# Side-chain substitutions in a minibinder against PAI 1

The target is the bacterial protease synthase and sporulation negative regulatory protein PAI 1.

Target sequence: MIRRATPADAEALSTLSRTCFTQTFGHLYDPADLAAFLDEEYSPGVLRAELEDPHRATWLLIDDASEAAAQPDSSTADHPTAPDPASEAPTSSDSQSFIGYVTACPAHLPHPDAGPGDGEIQRLYILEGHQGGGRGTSLLNTALQWLERDGPRTLWIGVWSENYGAQRFYARHGFEVVGEYSFMVGNHADHELITRRLPRALDA

The binder is a helical protein of 71 residues.

Starting sequence: MKEKIRKLLEESSPEAMKAYLEFNGYETDAETAEEYIEAIIEYIEENSEERSEAAQYLDLKRYIKRIERLQ

Backbone model:
């Protein structure tokens, strides 16, 4: 299930986004630099300000099976016996419900053709083990539909130069590489590609 | 919020600040770093009814950090 995030989700989104970034990129950076970057970019206060901005939107991907898969009890370390019917507490799914997110925003990429009327997919993440099944396409399309709710516009996505899967994924959705820039975490520079999708012809 | 914006921009170049204003179509006669800082603060204040200064600060920070090269 995909739902729009609100400012009330800032704490949960902070936890989710820090986990997503760390799973994808955490091995590349000194731990102190990573921690400082996560505090600067993904703190609850920062994310609350983003969630309050009417020019931004974030959607949460919720694992519909999380209630039935209330793991770790389903781990096979001690082969599970029959379910215990007598000791059910309500299953909390808050921290286990959220398995990915997408953020749409105004474009702020260093490309000469980018302008304030353009949109951007700032972030698109799905937790390891939950990828596939069209979830990435569903998240992306949700954000793209919102970005184009008032008509076609130029859209932008930055993508890590070594993330070939994401590059192919965005290419299938009409995004072409048109530039590059450096992304910094501490003193470590990553090479990021700038991809662009031009507006579709009007169907009015 | 003004102090946060100044702190960010004092470590930036006039060229990056000029690029931000041009990116947003904001015309200015600024020529010095201090004049660019003042112009950016003015731009953000003019747009504060539409977008909070906190949200605009995040956009400014991202743009500045993206346009500044690691040499």
């Amino acid at each position: 299930m995909i739902r729009r995030a609100t400012p009330a989700d800032a704490e949960a989104l902070s936890t989710l986004s820090r986990t997503c970034f760390t799973q994808t990129f955490g091995h590349l950076y000194d731990p102190a630099d990573l921690a400082a970057f996560l505090d600067e970019e993904y703190s609850p206060g920062v994310l609350r300000a983003e969630l309050e901005d009417p020019h931004r939107a974030t959607w949460l991907l919720i694992d519909d099976a999380s209630e039935a898969a209330a793991q770790p009890d389903s781990s096979t370390a001690d082969h599970p016996t029959a379910p215990d019917p007598a000791s059910e507490a309500p299953t909390s799914s808050d921290s286990q419900s959220f398995i990915g997110y997408v953020t749409a925003c105004p474009a702020h990429l260093p490309h000469p053709d980018a302008g304030p009327g353009d949109g951007e997919i700032q972030r698109l993440y799905i937790l390891e083990g939950h990828q596939g099944g069209g979830r990435g396409t569903s998240l992306l399309n949700t954000a793209l539909q919102w970005l184009e709710r008032d008509g076609p516009r130029t859209l932008w996505i930055g993508v890590w130069s070594e993330n070939y899967g994401a590059q192919r994924f965005y290419a299938r959705h009409g995004f072409e590489v048109v530039g590059e820039y450096s992304f910094m975490v501490g003193n470590h520079a990553d090479h990021e590609l700038i991809t662009r999708r031009l507006p579709r012809a009007l169907d009015a | 919020m003004k102090e946060k914006i100044r702190k960010l921009l004092e470590e930036s170049s006039p060229e990056a600040m000029k690029a931000y204003l041009e990116f947003n179509g904001y015309e200015t006669d600024a020529e010095t770093a201090e004049e660019y800082i003042e112009a950016i603060i003015e731009y953000i204040e003019e747009n504060s009814e539409e977008r909070s200064e906190a949200a605009q600060y995040l956009d400014l920070k991202r743009y500045i950090k993206r346009i500044e090269r690691l040499q």

The site on the target includes acidic helical residues (E40, E41, E50), a polar loop (D53 to R56), a second loop presenting H108, L109 and P110, and strands bearing E120, Y181 and S182. The binder meets it mainly through its fourth helix. All structures and outcomes here are computed predictions, untested by experiment.

## Round 1: L70E

L70E leaves predicted binding about the same. The binder's loop leucine has no consistent partner, while the glutamate rests against target Y181. The added contact brings no clear benefit, and the starting design is kept.

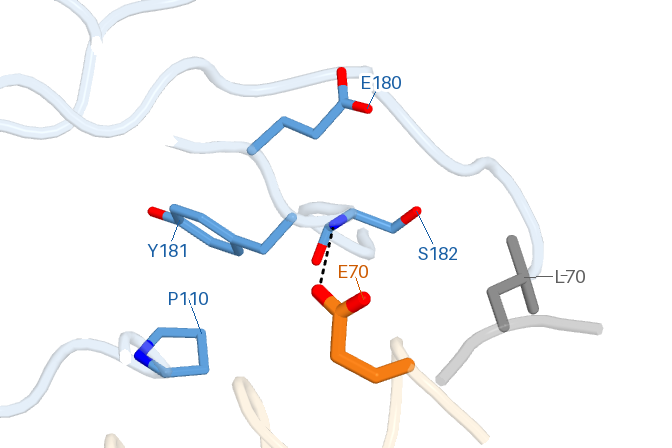
L70E near target P110, Y181 and S182, with the old binder overlaid on the new pose, the old side chain gray, the new one orange and target residues blue. Only one of the repeated predictions is pictured each time, with dashes for its possible hydrogen bonds; a bond that most other predictions lack is treated as absent in the text.

## Round 2: A55Y

With A55Y, the design is predicted to bind worse. The alanine in helix 4 sits against target D53, and the tyrosine variant cannot be placed reliably. The ring is probably too large for this space, so alanine stays.

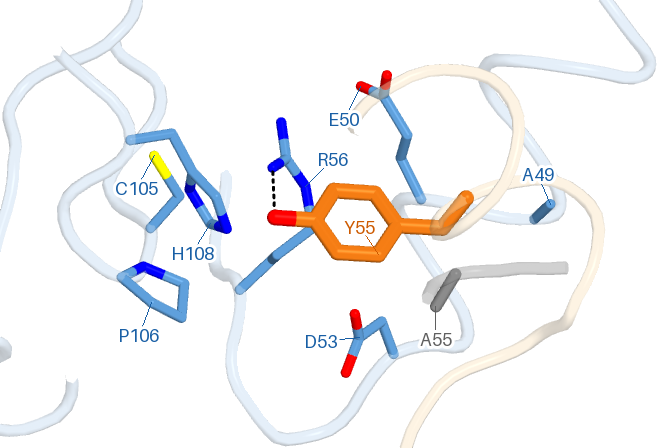
A55Y among target A49, E50, D53, R56 and H108.

## Round 3: I67Y

The I67Y variant is predicted to bind much better. Both side chains reach from helix 4 to target P110, but a flat aromatic ring may cover proline more effectively. Binder Y63 also gains contact with target L109 and P110, while binder K65 loses its salt bridge to target E40. This becomes the best design so far.

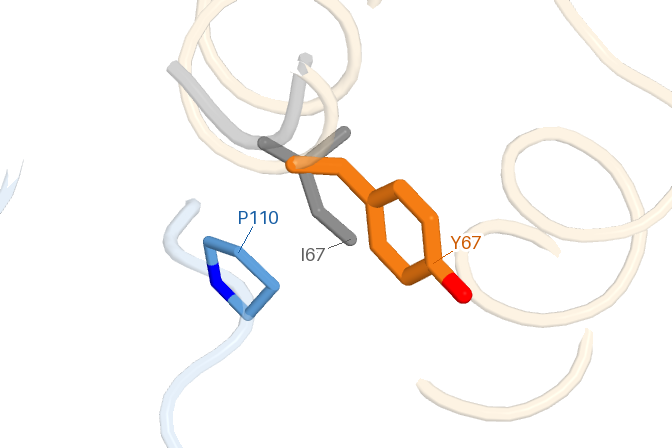
I67Y beside target P110.

## Round 4: E50D+R51L+K61M

E50D+R51L+K61M is predicted to bind much worse than the best design so far. Beforehand, binder E50 and R51 hydrogen-bond to target H55, R51 pairs with target D53, and binder K61 pairs with target E40 and E41. The variant has no dependable placement and is dropped. Lost charge pairing is a plausible cause, though no substitution can be singled out.

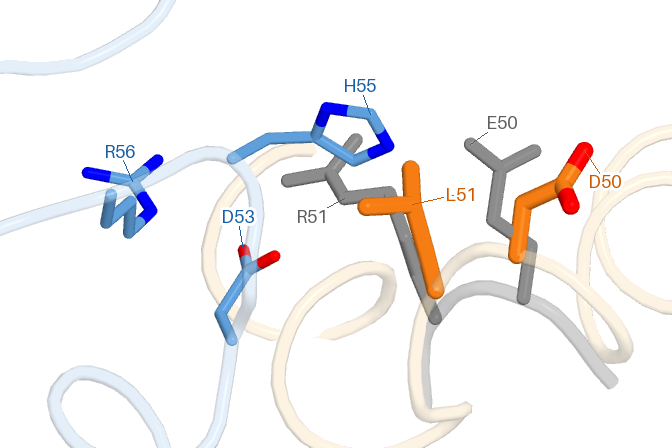
R51L and E50D with target D53, H55 and R56.

## Round 5: N24M

N24M makes little difference to predicted binding. Asparagine and methionine alike only graze target H108 from helix 2, suggesting a peripheral position. Asparagine is retained.

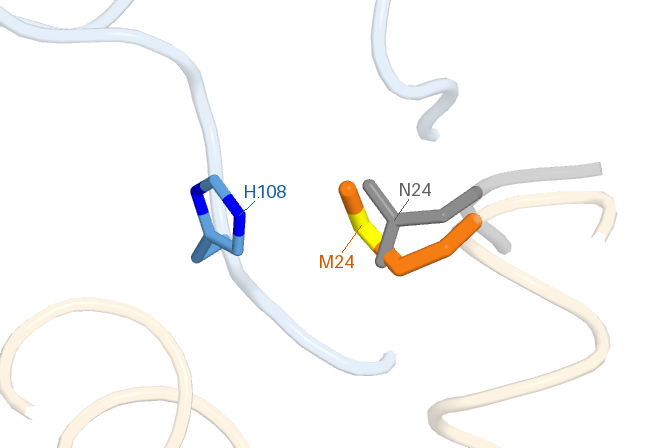
N24M near target H108.

## Round 6: R66V

Predicted binding is much worse with R66V. The helix 4 arginine forms a salt bridge with target E120 and hydrogen bonds to target Y181 and the H108 backbone. Valine preserves the packing against target L109, P110 and Y181 but supplies none of these polar interactions, which likely explains the decline. Binder R62 also loses contact with target Q122. Arginine stays.

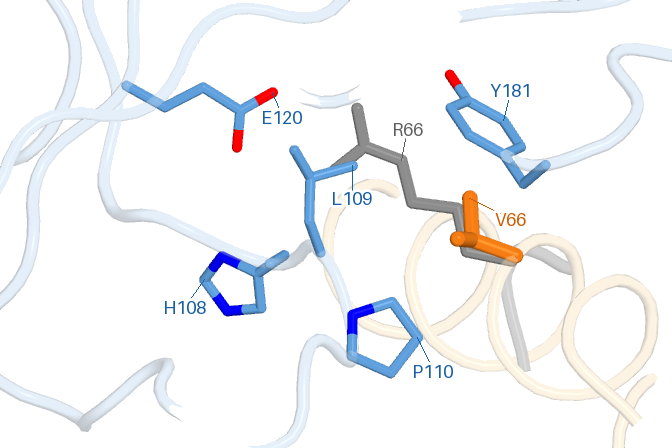
R66V with target H108, L109, P110, E120 and Y181.

## Round 7: F23H+L58R+Y63F

Together, F23H+L58R+Y63F give a design predicted to bind much worse. Binder F23 and Y63 normally cover the target loop around H108, while binder L58 lies against target V46 and E50. Making positions 23 and 58 more polar may disrupt that packing, but the new arrangement is uncertain and the effects cannot be separated. None is kept.

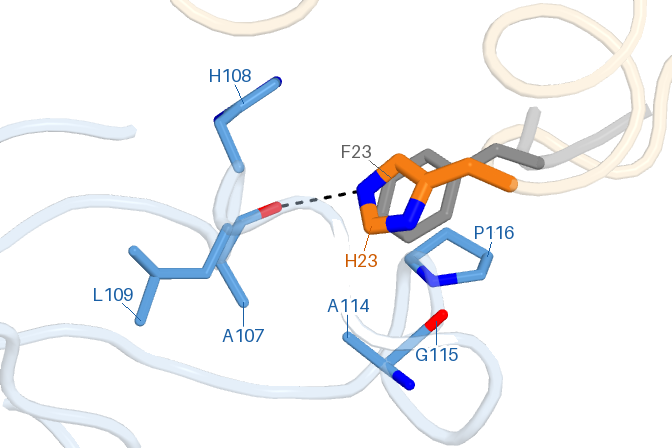
F23H beside target A107, H108 and A114 to P116.

## Round 8: R66M

R66M is predicted to bind much worse and is set aside. Like valine, methionine touches target L109, P110 and Y181 without arginine's polar bonds. Binder F23 and Y63 lose some loop contacts, although binder K65 regains its bridge to target E40. Since neither a short nor a long nonpolar side chain serves, arginine's charged, hydrogen-bonding tip appears to matter.

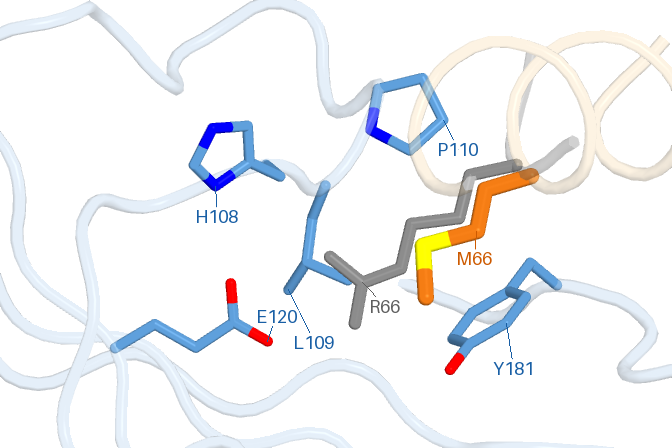
R66M among target H108, L109, P110, E120 and Y181.

## Round 9: Y20K+A54L+L58I

The combination Y20K+A54L+L58I is predicted to bind much worse. Binder Y20 and A54 only brush target H108 and A49, respectively, whereas binder L58 nestles against target V46 and E50. Extra bulk or altered branching could disturb the seating of helix 4, but without a trustworthy model of the complex the cause remains open. The variant is discarded.

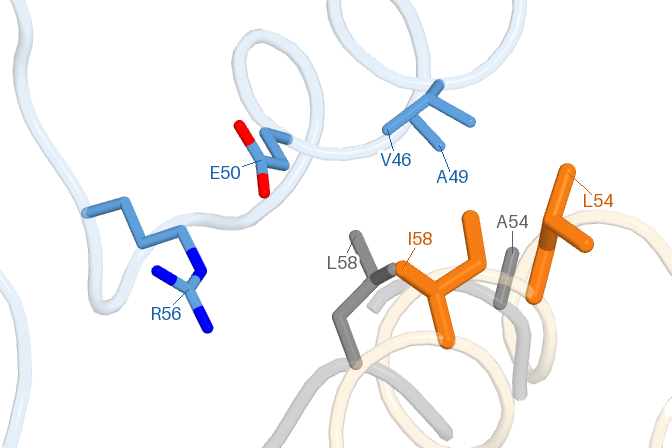
L58I and A54L with target V46, A49, E50 and R56.

## Round 10: Y67V

Y67V makes predicted binding worse. Valine still touches target P110, but binder Y63 no longer does. Tyrosine outperforms both isoleucine and valine here, perhaps because its ring also helps position Y63, and it is retained.

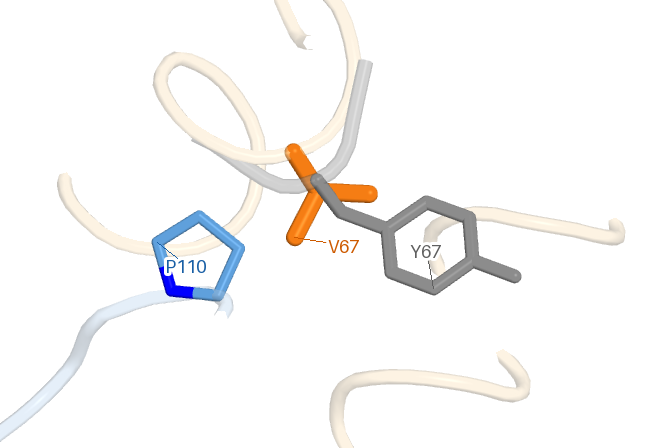
Y67V next to target P110.

## Round 11: K61W

A binder carrying K61W is predicted to bind much worse. Lysine reaches from helix 4 to form salt bridges with target E40 and E41, whereas the tryptophan variant finds no convincing orientation. A bulky neutral ring seems poorly matched to this acidic patch, and lysine stays.

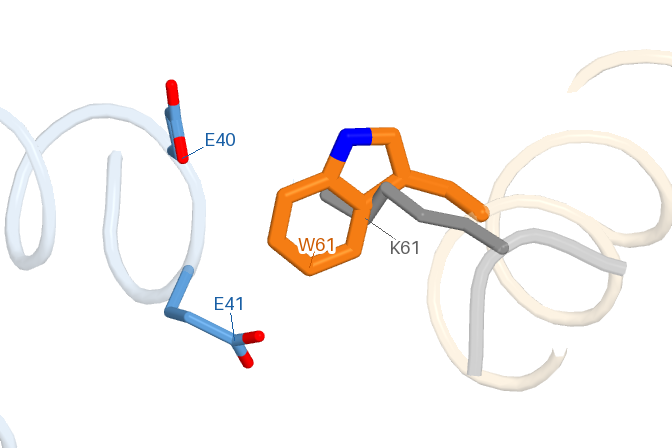
K61W with target E40 and E41.

## Round 12: E50Q+D59T+R62E

For E50Q+D59T+R62E, the prediction is much worse binding. In the best design so far, binder E50 hydrogen-bonds to target H55, binder D59 pairs with target R56, and binder R62 pairs with target E120. The variant's contacts are unresolved, and it is not kept. Charge removal at 59 and reversal at 62 could each contribute.

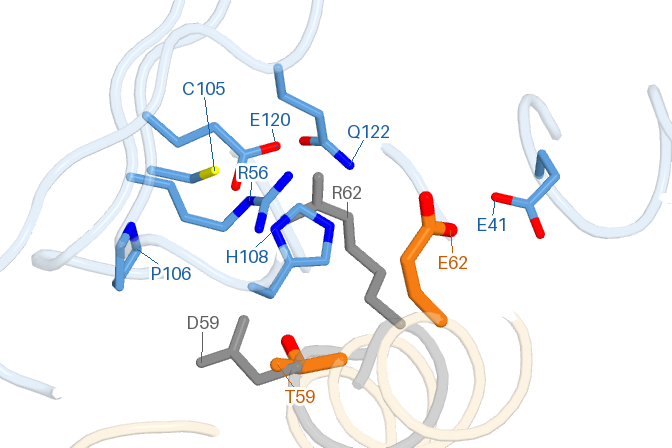
R62E and D59T near target E41, R56, H108, E120 and Q122.

## Round 13: D59I

On its own, D59I is predicted to bind much worse. The helix 4 aspartate bridges to target R56 and lies against target H108. With isoleucine, the binder's position becomes uncertain, suggesting that R56 needs an acidic partner here. The substitution is dropped.

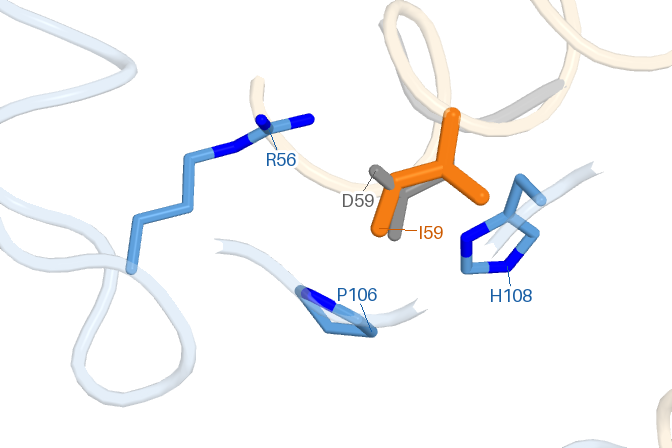
D59I, overlaid on the earlier design's pose, with target R56, P106 and H108.

## Round 14: R69G

With R69G, the design is predicted to bind better. Near the end of helix 4, arginine leans against target S182 and M184, whereas glycine makes a backbone-to-backbone hydrogen bond with S182. Removing the side chain may let the main chain approach the target strand. R69G joins I67Y in the best design so far.

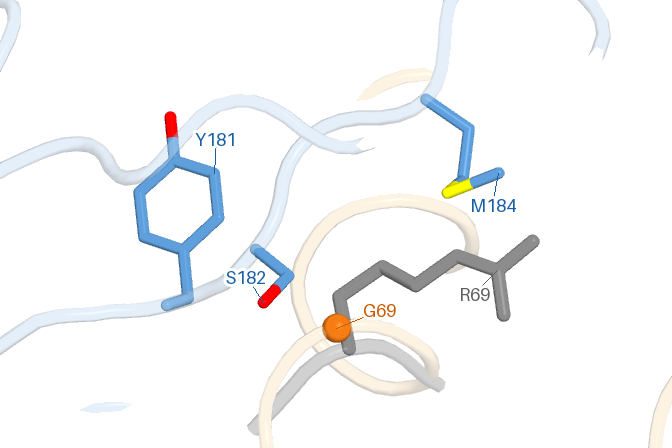
R69G beside target Y181, S182 and M184.

## Round 15: F23M+A55V+D59E

F23M+A55V+D59E is predicted to bind better and is carried forward. Methionine keeps phenylalanine's contacts with target A107, H108 and A114 but gives up G115 and P116. Valine extends the packing at position 55 from target D53 to A49 and E50. Glutamate preserves the bridge to target R56, despite approaching the like-charged D53.

Elsewhere, binder R62 exchanges target E120 for E41 and E50, binder K61 loses its bridge to E41, and binder R51 no longer sits near the positive target R56. Fuller packing and rearranged charge pairs may both help, but no single substitution can be credited.

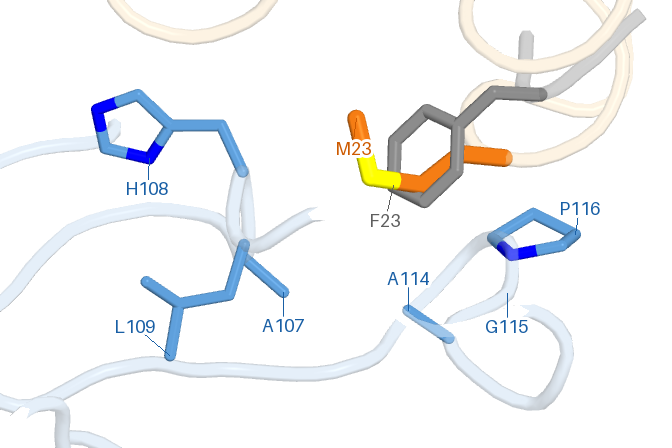
F23M with target A107, H108 and A114 to P116.

## The final design: F23M+A55V+D59E+I67Y+R69G

The best design overall is predicted to bind much better than the start, with a confidently modelled interface.

Final sequence: MKEKIRKLLEESSPEAMKAYLEMNGYETDAETAEEYIEAIIEYIEENSEERSEAVQYLELKRYIKRYEGLQ

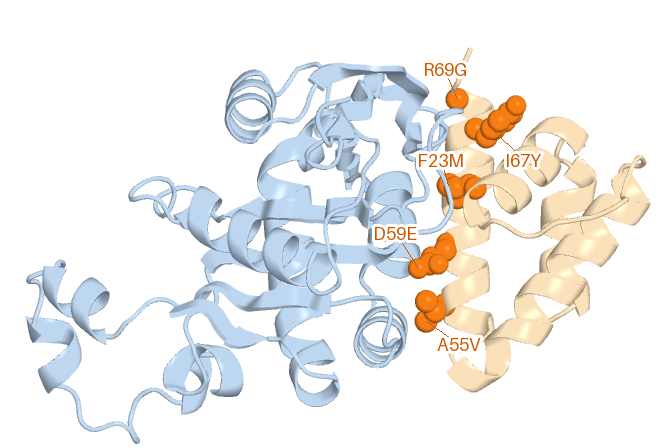
The final complex, with the target pale blue, the binder pale orange and side chains that differ from the start as orange spheres.

## What this target wants from a binder

The predictions favor a helix that combines charge pairing with close packing. The clearest preferences on the binder are arginine at 66 for target E120 and the H108 backbone, an acidic residue at 59 for target R56, lysine at 61 for target E40, and tyrosine at 67 over target P110. Glycine at 69 is favored beside the backbone of target S182.

Binder M23, L58 and Y63 add packing, and binder E50, R51 and R62 add polar contacts, although these positions are varied only in combinations. Position 55 accommodates a small nonpolar side chain, either alanine or valine.

The predictions argue against nonpolar replacements at binder positions 59, 61 and 66, a large ring at 55, and a smaller aliphatic side chain at 67.